Client: A tryptophan sits in a loop at this site on the target, a bacterial DUF2442 domain-containing protein. The target's sequence is: MNFSTIEIETPDIVQVAINEEDLTVELSDGRTITVPIAWFPRLVHATERERANWRLIAGGKGIHWPDLDEDISVQALILGKPSQESPESLKKWLDSHKKKT

My starting nanobody, numbered sequentially along its chain, is: QVQLQESGGGLVQAGESLRLSCAASGGTSSLFLMGWFRQAPGKEREFVASIELKYGTTYAMDFVKGRFTISRDNSKNTLYLQMNSLKPEDTAVYYCAASPLVGGPVDPEEYHYWGQGTQVTVSS

Modelled complex:
Amino acid sequence: MNFSTIEIETPDIVQVAINEEDLTVELSDGRTITVPIAWFPRLVHATERERANWRLIAGGKGIHWPDLDEDISVQALILGKPSQESPESLKKWLDSHKKKT
Amino acid sequence: QVQLQESGGGLVQAGESLRLSCAASGGTSSLFLMGWFRQAPGKEREFVASIELKYGTTYAMDFVKGRFTISRDNSKNTLYLQMNSLKPEDTAVYYCAASPLVGGPVDPEEYHYWGQGTQVTVSS
Repeated sequence: MNFSTIEIETPDIVQVAINEEDLTVELSDGRTITVPIAWFPRLVHATERERANWRLIAGGKGIHWPDLDEDISVQALILGKPSQESPESLKKWLDSHKKKT
Repeated sequence: QVQLQESGGGLVQAGESLRLSCAASGGTSSLFLMGWFRQAPGKEREFVASIELKYGTTYAMDFVKGRFTISRDNSKNTLYLQMNSLKPEDTAVYYCAASPLVGGPVDPEEYHYWGQGTQVTVSS
């Protein structure tokens, strides 16, 4: 059996909600996806203000958090893919992020 | 195209309440988000609360949670901010803002339309 990468047009994000536990996105095709923010450690370590400071990118195909330099794609959410950031990369980011406060 | 006009500001004593109104006109059916910001003298404009217009979902900053309530009357195209238990640190010019685009509520650069502001002064 051969598997290949399927190129699928993803829907656009039409709503985002985020709190201390969950990230929820509503999509233009009517689906709603909720994932734990623990999938994205930078969101876990963010303040409430930093988590709320998001914007859409790529015409609604992704979410960017400027304060965290974090991007999450609709494709990753649909595929159930958490952050692939290494523990070392996260530690380096945490050290740098704490110094900015 | 969209025009916003605030009213309801004034001078009050600490612990009292005020209700701000924002009348919206012109092309308002395309709006996604409305919110309130405030600016105290010598400070940057600060996000207070927002309402997403499709589902009515509200969001407010922790420093006003439980004291301020945002709401909307769709039949009058009017946004409200009910401010209870006012403190001197709430003294500011309060601005109504709106955006036709899906975006986060806290960054003033995400909002396309702004009112002229209404002064709220809370004396001790």

Consultant: Strands and a helical stretch flank that residue, Trp54. Every structure and binding effect I describe comes from computation rather than experiment.

Client: In the binder's CDR3, Gly104 makes a backbone-to-backbone hydrogen bond with target Trp54, and Val106 rests against target Arg49, Ala52 and Asn53. Is p.Gly104Ala with p.Val106Ala a good idea or a bad one?

Consultant: Bad idea; predicted binding drops, and no reliable pose emerges. Crowding at 104 or reduced packing at 106 could be responsible.

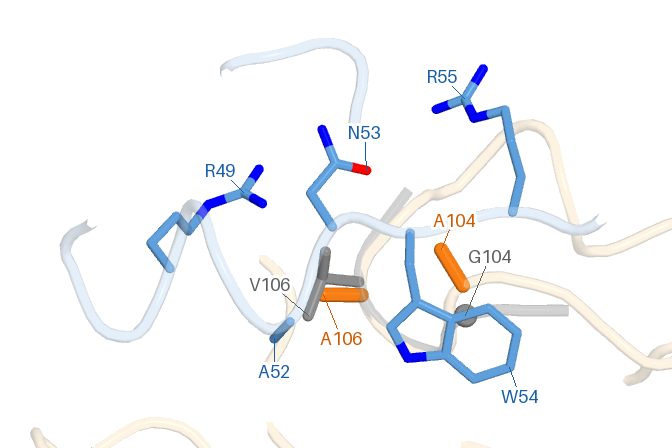
Substitutions p.Gly104Ala and p.Val106Ala overlaid on the earlier pose near target Arg49 and Ala52 to Arg55, with old side chains gray, new ones orange and target residues blue. Here and below, any dashes link polar atoms that lie close in one sampled model; the text goes by what most predictions agree on, which may be fewer bonds.

Client: Does p.Gly104Met alone, at that backbone contact with Trp54, bind more tightly or more loosely than the baseline, our best design so far?

Consultant: More loosely, by prediction, again without a dependable pose. Glycine probably allows a close approach or backbone shape that methionine cannot.

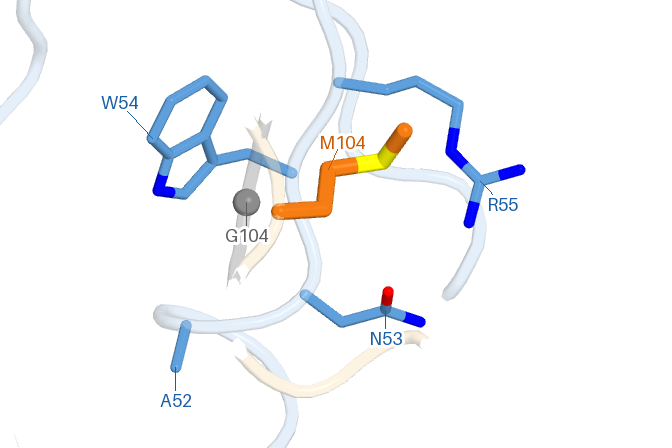
Substitution p.Gly104Met overlaid on the earlier pose, beside target Ala52 to Arg55.

Client: Binder Tyr55, in CDR2, hydrogen-bonds to target Glu26. What would you expect from p.Tyr55Trp?

Consultant: Expect much stronger binding; this becomes the baseline. Trp55 gives up the hydrogen bond but lies across target Gln15, Val16, Ala17, Thr24 and Glu26. Its broad double ring likely buries more of the strand surface.

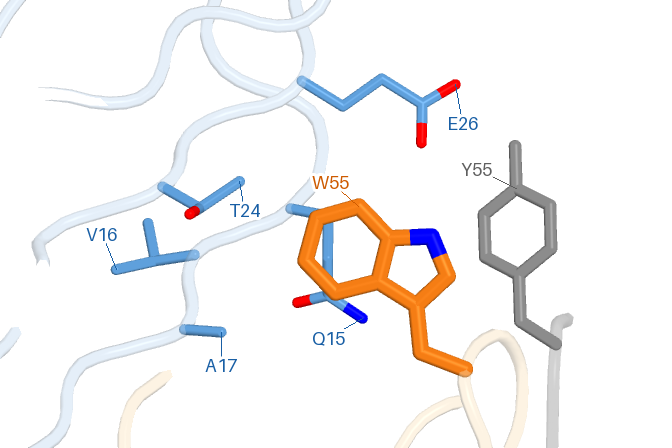
Substitution p.Tyr55Trp with target Gln15, Val16, Ala17, Thr24 and Glu26.

Client: With Trp55 covering those strands, does p.Trp55Phe retain less affinity?

Consultant: Yes, far less is predicted. Phe55 only grazes Glu26, and binder Glu52 loses its packing against target Gln15. Being aromatic is apparently not enough.

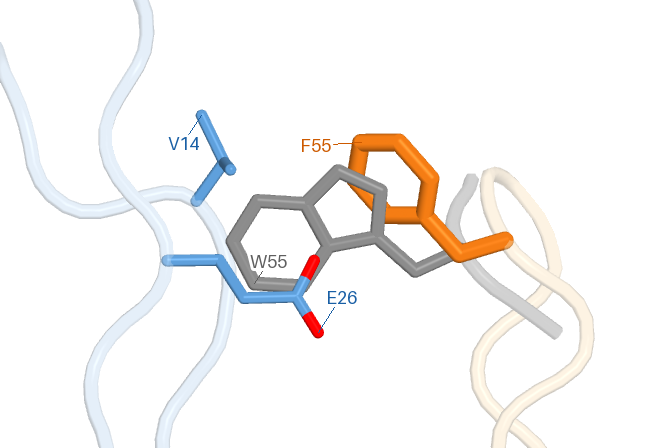
Substitution p.Trp55Phe, with the old binder overlaid on the new pose, near target Val14 and Glu26.

Client: Binder Phe32, in CDR1, leans on target Gln15, while Val106 meets Arg49, Ala52 and Asn53. Before I order p.Phe32Ser with p.Val106Leu, do they hurt?

Consultant: Yes, modelled binding suffers. Leu106 keeps the same partners, but Ser32 has no lasting contact. Binder Tyr59 loses contacts with target Glu48 and Arg49, while binder Val102 and Pro105 gain Gln15 and Trp54, respectively. This round cannot assign blame to either substitution.

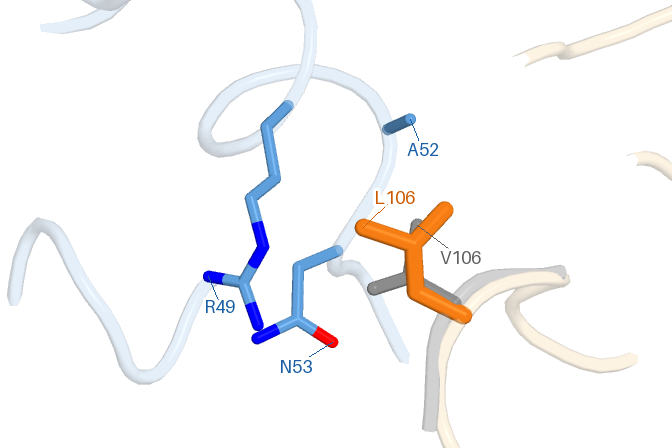
Substitution p.Val106Leu with target Arg49, Ala52 and Asn53.

Client: Is p.Trp55His with p.Gly104Tyr, changing the strand cover and the backbone contact with Trp54, predicted to be the better binder?

Consultant: No, predicted far worse, with no trustworthy pose. Histidine may cover too little, and tyrosine may crowd the target's loop.

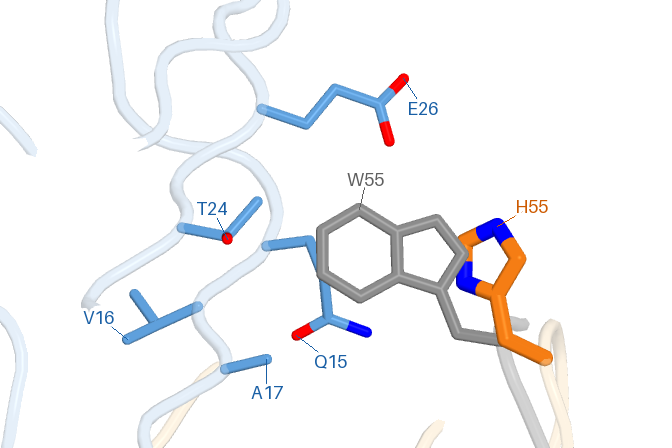
Substitution p.Trp55His overlaid on the earlier pose, near target Gln15 to Ala17, Thr24 and Glu26.

Client: How about p.Trp55Ser, replacing the ring that spans the strands: good idea or bad?

Consultant: Bad idea; computed binding falls sharply, and the pose is uncertain. Serine presumably leaves that surface bare.

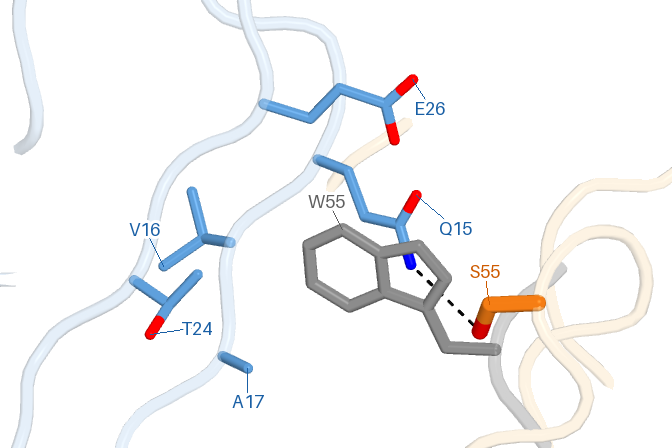
Substitution p.Trp55Ser with target Gln15 to Ala17, Thr24 and Glu26.

Client: Binder Glu52, in CDR2, touches and hydrogen-bonds to target Gln15. Is p.Glu52Ser tighter or looser?

Consultant: Looser, the prediction says. Ser52 hardly reaches Gln15, and binder Tyr59 loses its hydrogen bond to the Arg49 backbone. Serine seems too short to bond with this strand.

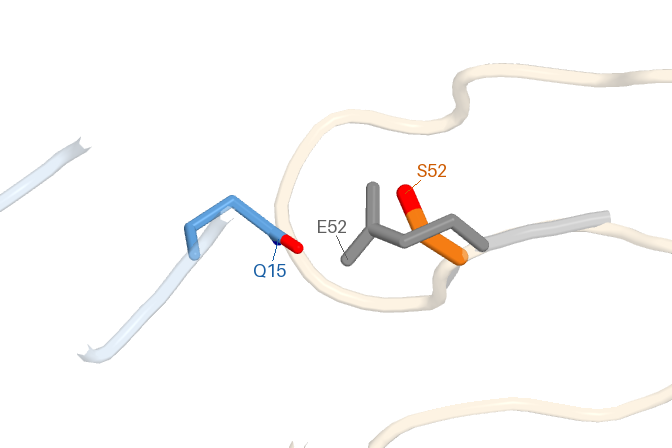
Substitution p.Glu52Ser with target Gln15.

Client: What would you expect from p.Trp55Phe with p.Val106Leu, altering the contacts with the strands and with Arg49, Ala52 and Asn53?

Consultant: Expect much weaker binding, with no convincing pose. Phe55 was already costly alone, and leucine offers no apparent rescue.

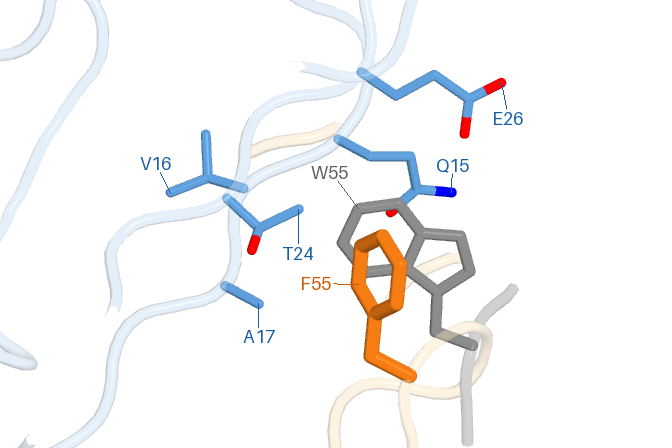
Substitution p.Trp55Phe with target Gln15 to Ala17, Thr24 and Glu26.

Client: Binder Tyr59, in CDR2, hydrogen-bonds to the backbone of target Glu48 and Arg49 and sits against Glu48 and Ala52. CDR3's Gly103 brushes Trp54. Does p.Tyr59Phe with p.Gly103Ser retain less affinity?

Consultant: No, it is predicted to hold far more, and both enter the baseline. Phe59 keeps the packing without the hydrogen bonds, while Ser103 lightly touches Trp54 and Arg55. Binder Val106 gains a backbone hydrogen bond to Arg49, and binder Glu110 a salt bridge with Arg55. CDR3 may settle more snugly, though neither substitution can claim the credit alone.

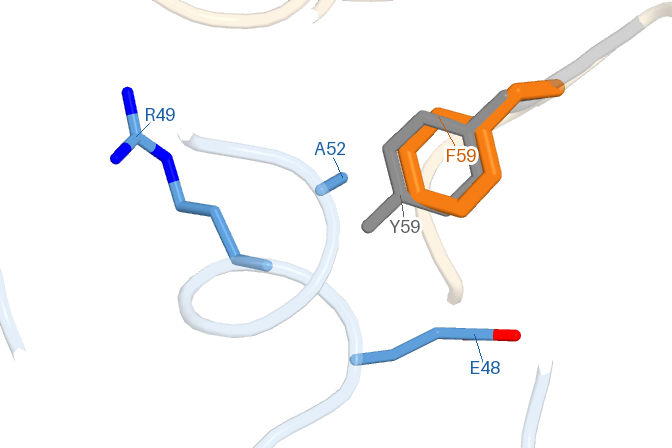
Substitution p.Tyr59Phe with target Glu48, Arg49 and Ala52.

Client: Binder Glu52 hydrogen-bonds to Gln15, and its neighbor Leu53 has no consistent target contact. Would p.Glu52Gln with p.Leu53Ile hurt?

Consultant: No, the pair is predicted to help and joins the baseline. Gln52 bonds to the backbone of target Val16, while Ile53 still makes no regular contact. Binder Phe32 gains Trp54 and Trp55 gains Val16, though Val106's bond to Arg49 goes. Glutamine's amide can donate as well as accept hydrogen bonds, which may suit a strand backbone, but isoleucine could contribute indirectly.

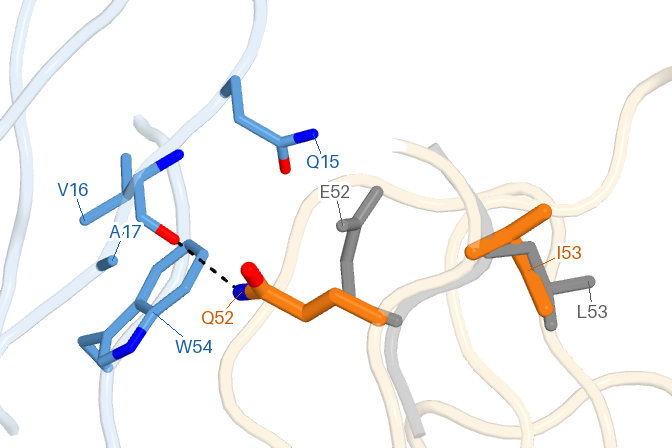
Substitutions p.Glu52Gln and p.Leu53Ile with target Gln15, Val16, Ala17 and Trp54.

Client: Val106 still nestles against Arg49, Ala52 and Asn53. Is p.Val106Leu alone predicted to be better?

Consultant: No, predicted comparable, so valine stays. Leu106 keeps Arg49 and Asn53 but loses Ala52, and binder Asp107 loses its salt bridge with Arg55. The extra bulk seems tolerated without adding anything.

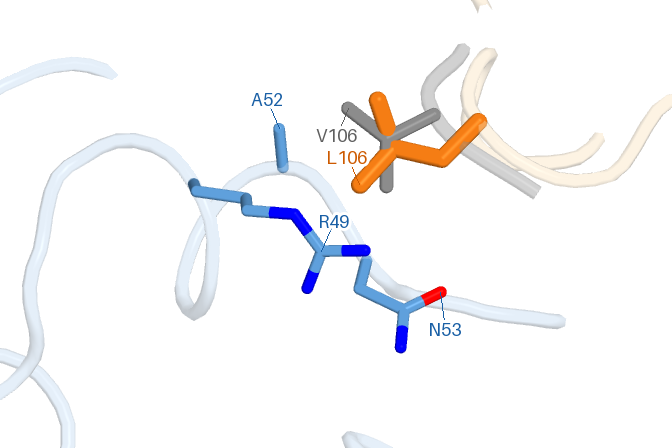
Substitution p.Val106Leu with target Arg49, Ala52 and Asn53.

Client: Trp55 spans the strands, and Phe59 lies against Glu48 and Ala52. Is restoring the tyrosines, p.Trp55Tyr with p.Phe59Tyr, good or bad?

Consultant: Bad; predicted affinity falls a long way. Tyr55 bonds to Glu26, Tyr59 to Glu48, and Val106's backbone bond to Arg49 returns. Those hydrogen bonds probably cannot replace tryptophan's broad coverage, though Tyr59 may share the blame.

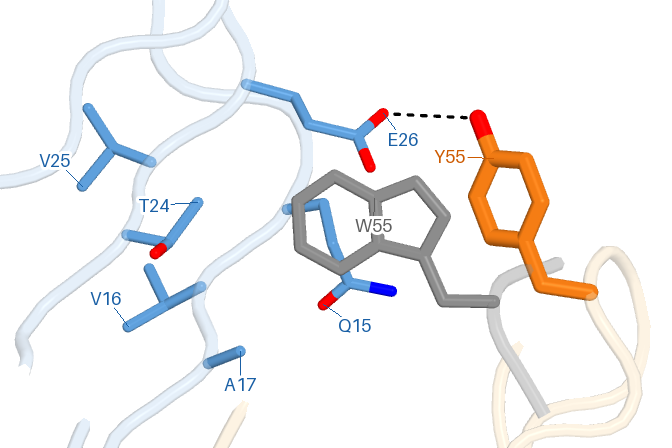
Substitution p.Trp55Tyr with target Gln15 to Ala17 and Thr24 to Glu26.

Client: Binder Phe32 now touches Gln15 and Trp54. Does p.Phe32Tyr bind more tightly or more loosely?

Consultant: Neither; it is modelled to bind about as well, and the baseline stands. Tyr32 keeps Gln15 and trades Trp54 for a hydrogen bond to the Val16 backbone, apparently an even exchange.

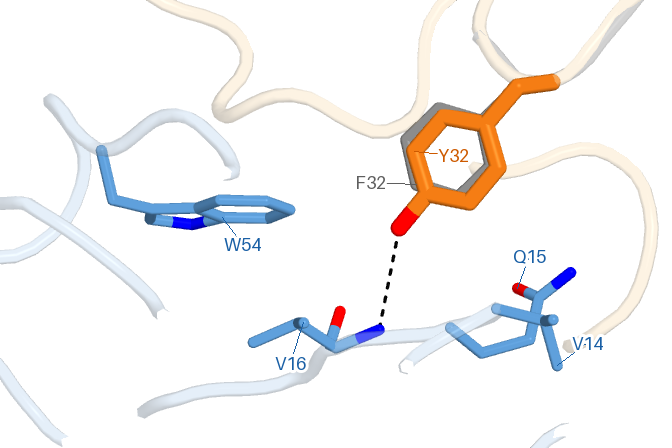
Substitution p.Phe32Tyr with target Val14, Gln15, Val16 and Trp54.

Client: What would you expect from p.Phe32Leu with p.Thr57Ile? Phe32 contacts Gln15 and Trp54, while CDR2's Thr57 skims target Ala17.

Consultant: Expect roughly unchanged binding, so neither is kept. Leu32 has no stable contact, and Ile57 still only skims Ala17. Binder Gln52 and Val102 pick up Gln15, and Ser103 bonds to the Trp54 backbone, perhaps compensating.

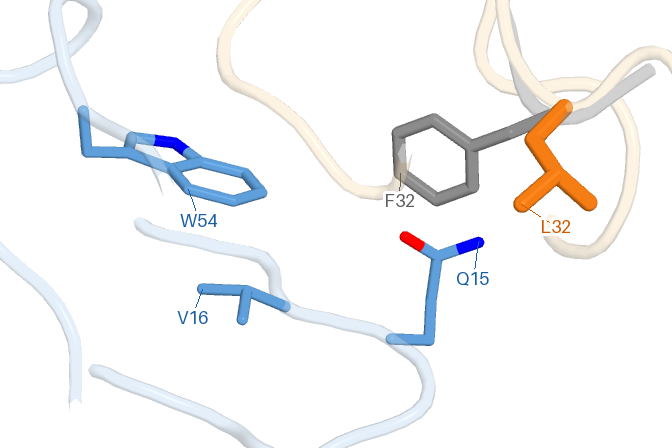
Substitution p.Phe32Leu with target Gln15, Val16 and Trp54.

Client: Gly104 still pairs with the Trp54 backbone. Does p.Gly104Leu retain less affinity?

Consultant: Yes, far less by prediction, and no credible pose remains. As with methionine, the side chain probably obstructs the backbone pairing.

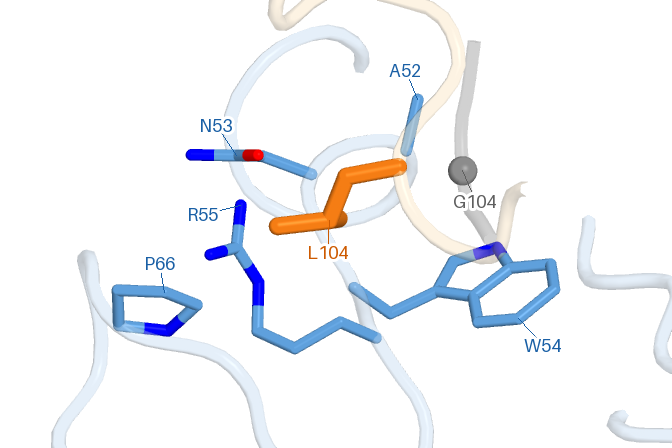
Substitution p.Gly104Leu overlaid on the earlier pose, near target Ala52 to Arg55 and Pro66.

Client: Which design comes out best overall?

Consultant: The one carrying p.Glu52Gln, p.Leu53Ile, p.Tyr55Trp, p.Tyr59Phe and p.Gly103Ser. It is predicted to bind far better than the start, with a confidently modelled interface. Its sequence is: QVQLQESGGGLVQAGESLRLSCAASGGTSSLFLMGWFRQAPGKEREFVASIQIKWGTTFAMDFVKGRFTISRDNSKNTLYLQMNSLKPEDTAVYYCAASPLVSGPVDPEEYHYWGQGTQVTVSS

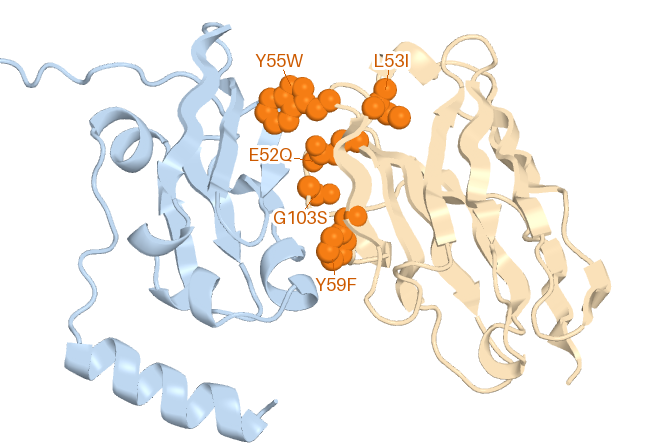
The whole final complex, with the target pale blue, the binder pale orange and side chains that differ from the start as orange spheres.

Client: So what does this target want from a binder?

Consultant: The predictions favor tryptophan at binder position 55, spread across the strands, and glycine at 104, pairing with the Trp54 backbone. They favor a long polar side chain at 52, with Gln52 alongside Ile53, and Phe59 against the helix together with Ser103.

In the final model, binder Val102 adds hydrophobic contact with target Val14, Trp54 and Leu56, while Val106 meets Arg49, Ala52 and Asn53. Salt bridges join binder Lys54, Lys65 and Asp107 to target Glu26, Glu48 and Arg55, respectively, although their importance is untested. Tyrosine at 32 and leucine at 106 appear tolerated. The predictions argue against smaller residues at 55, serine at 52, and replacing Gly104.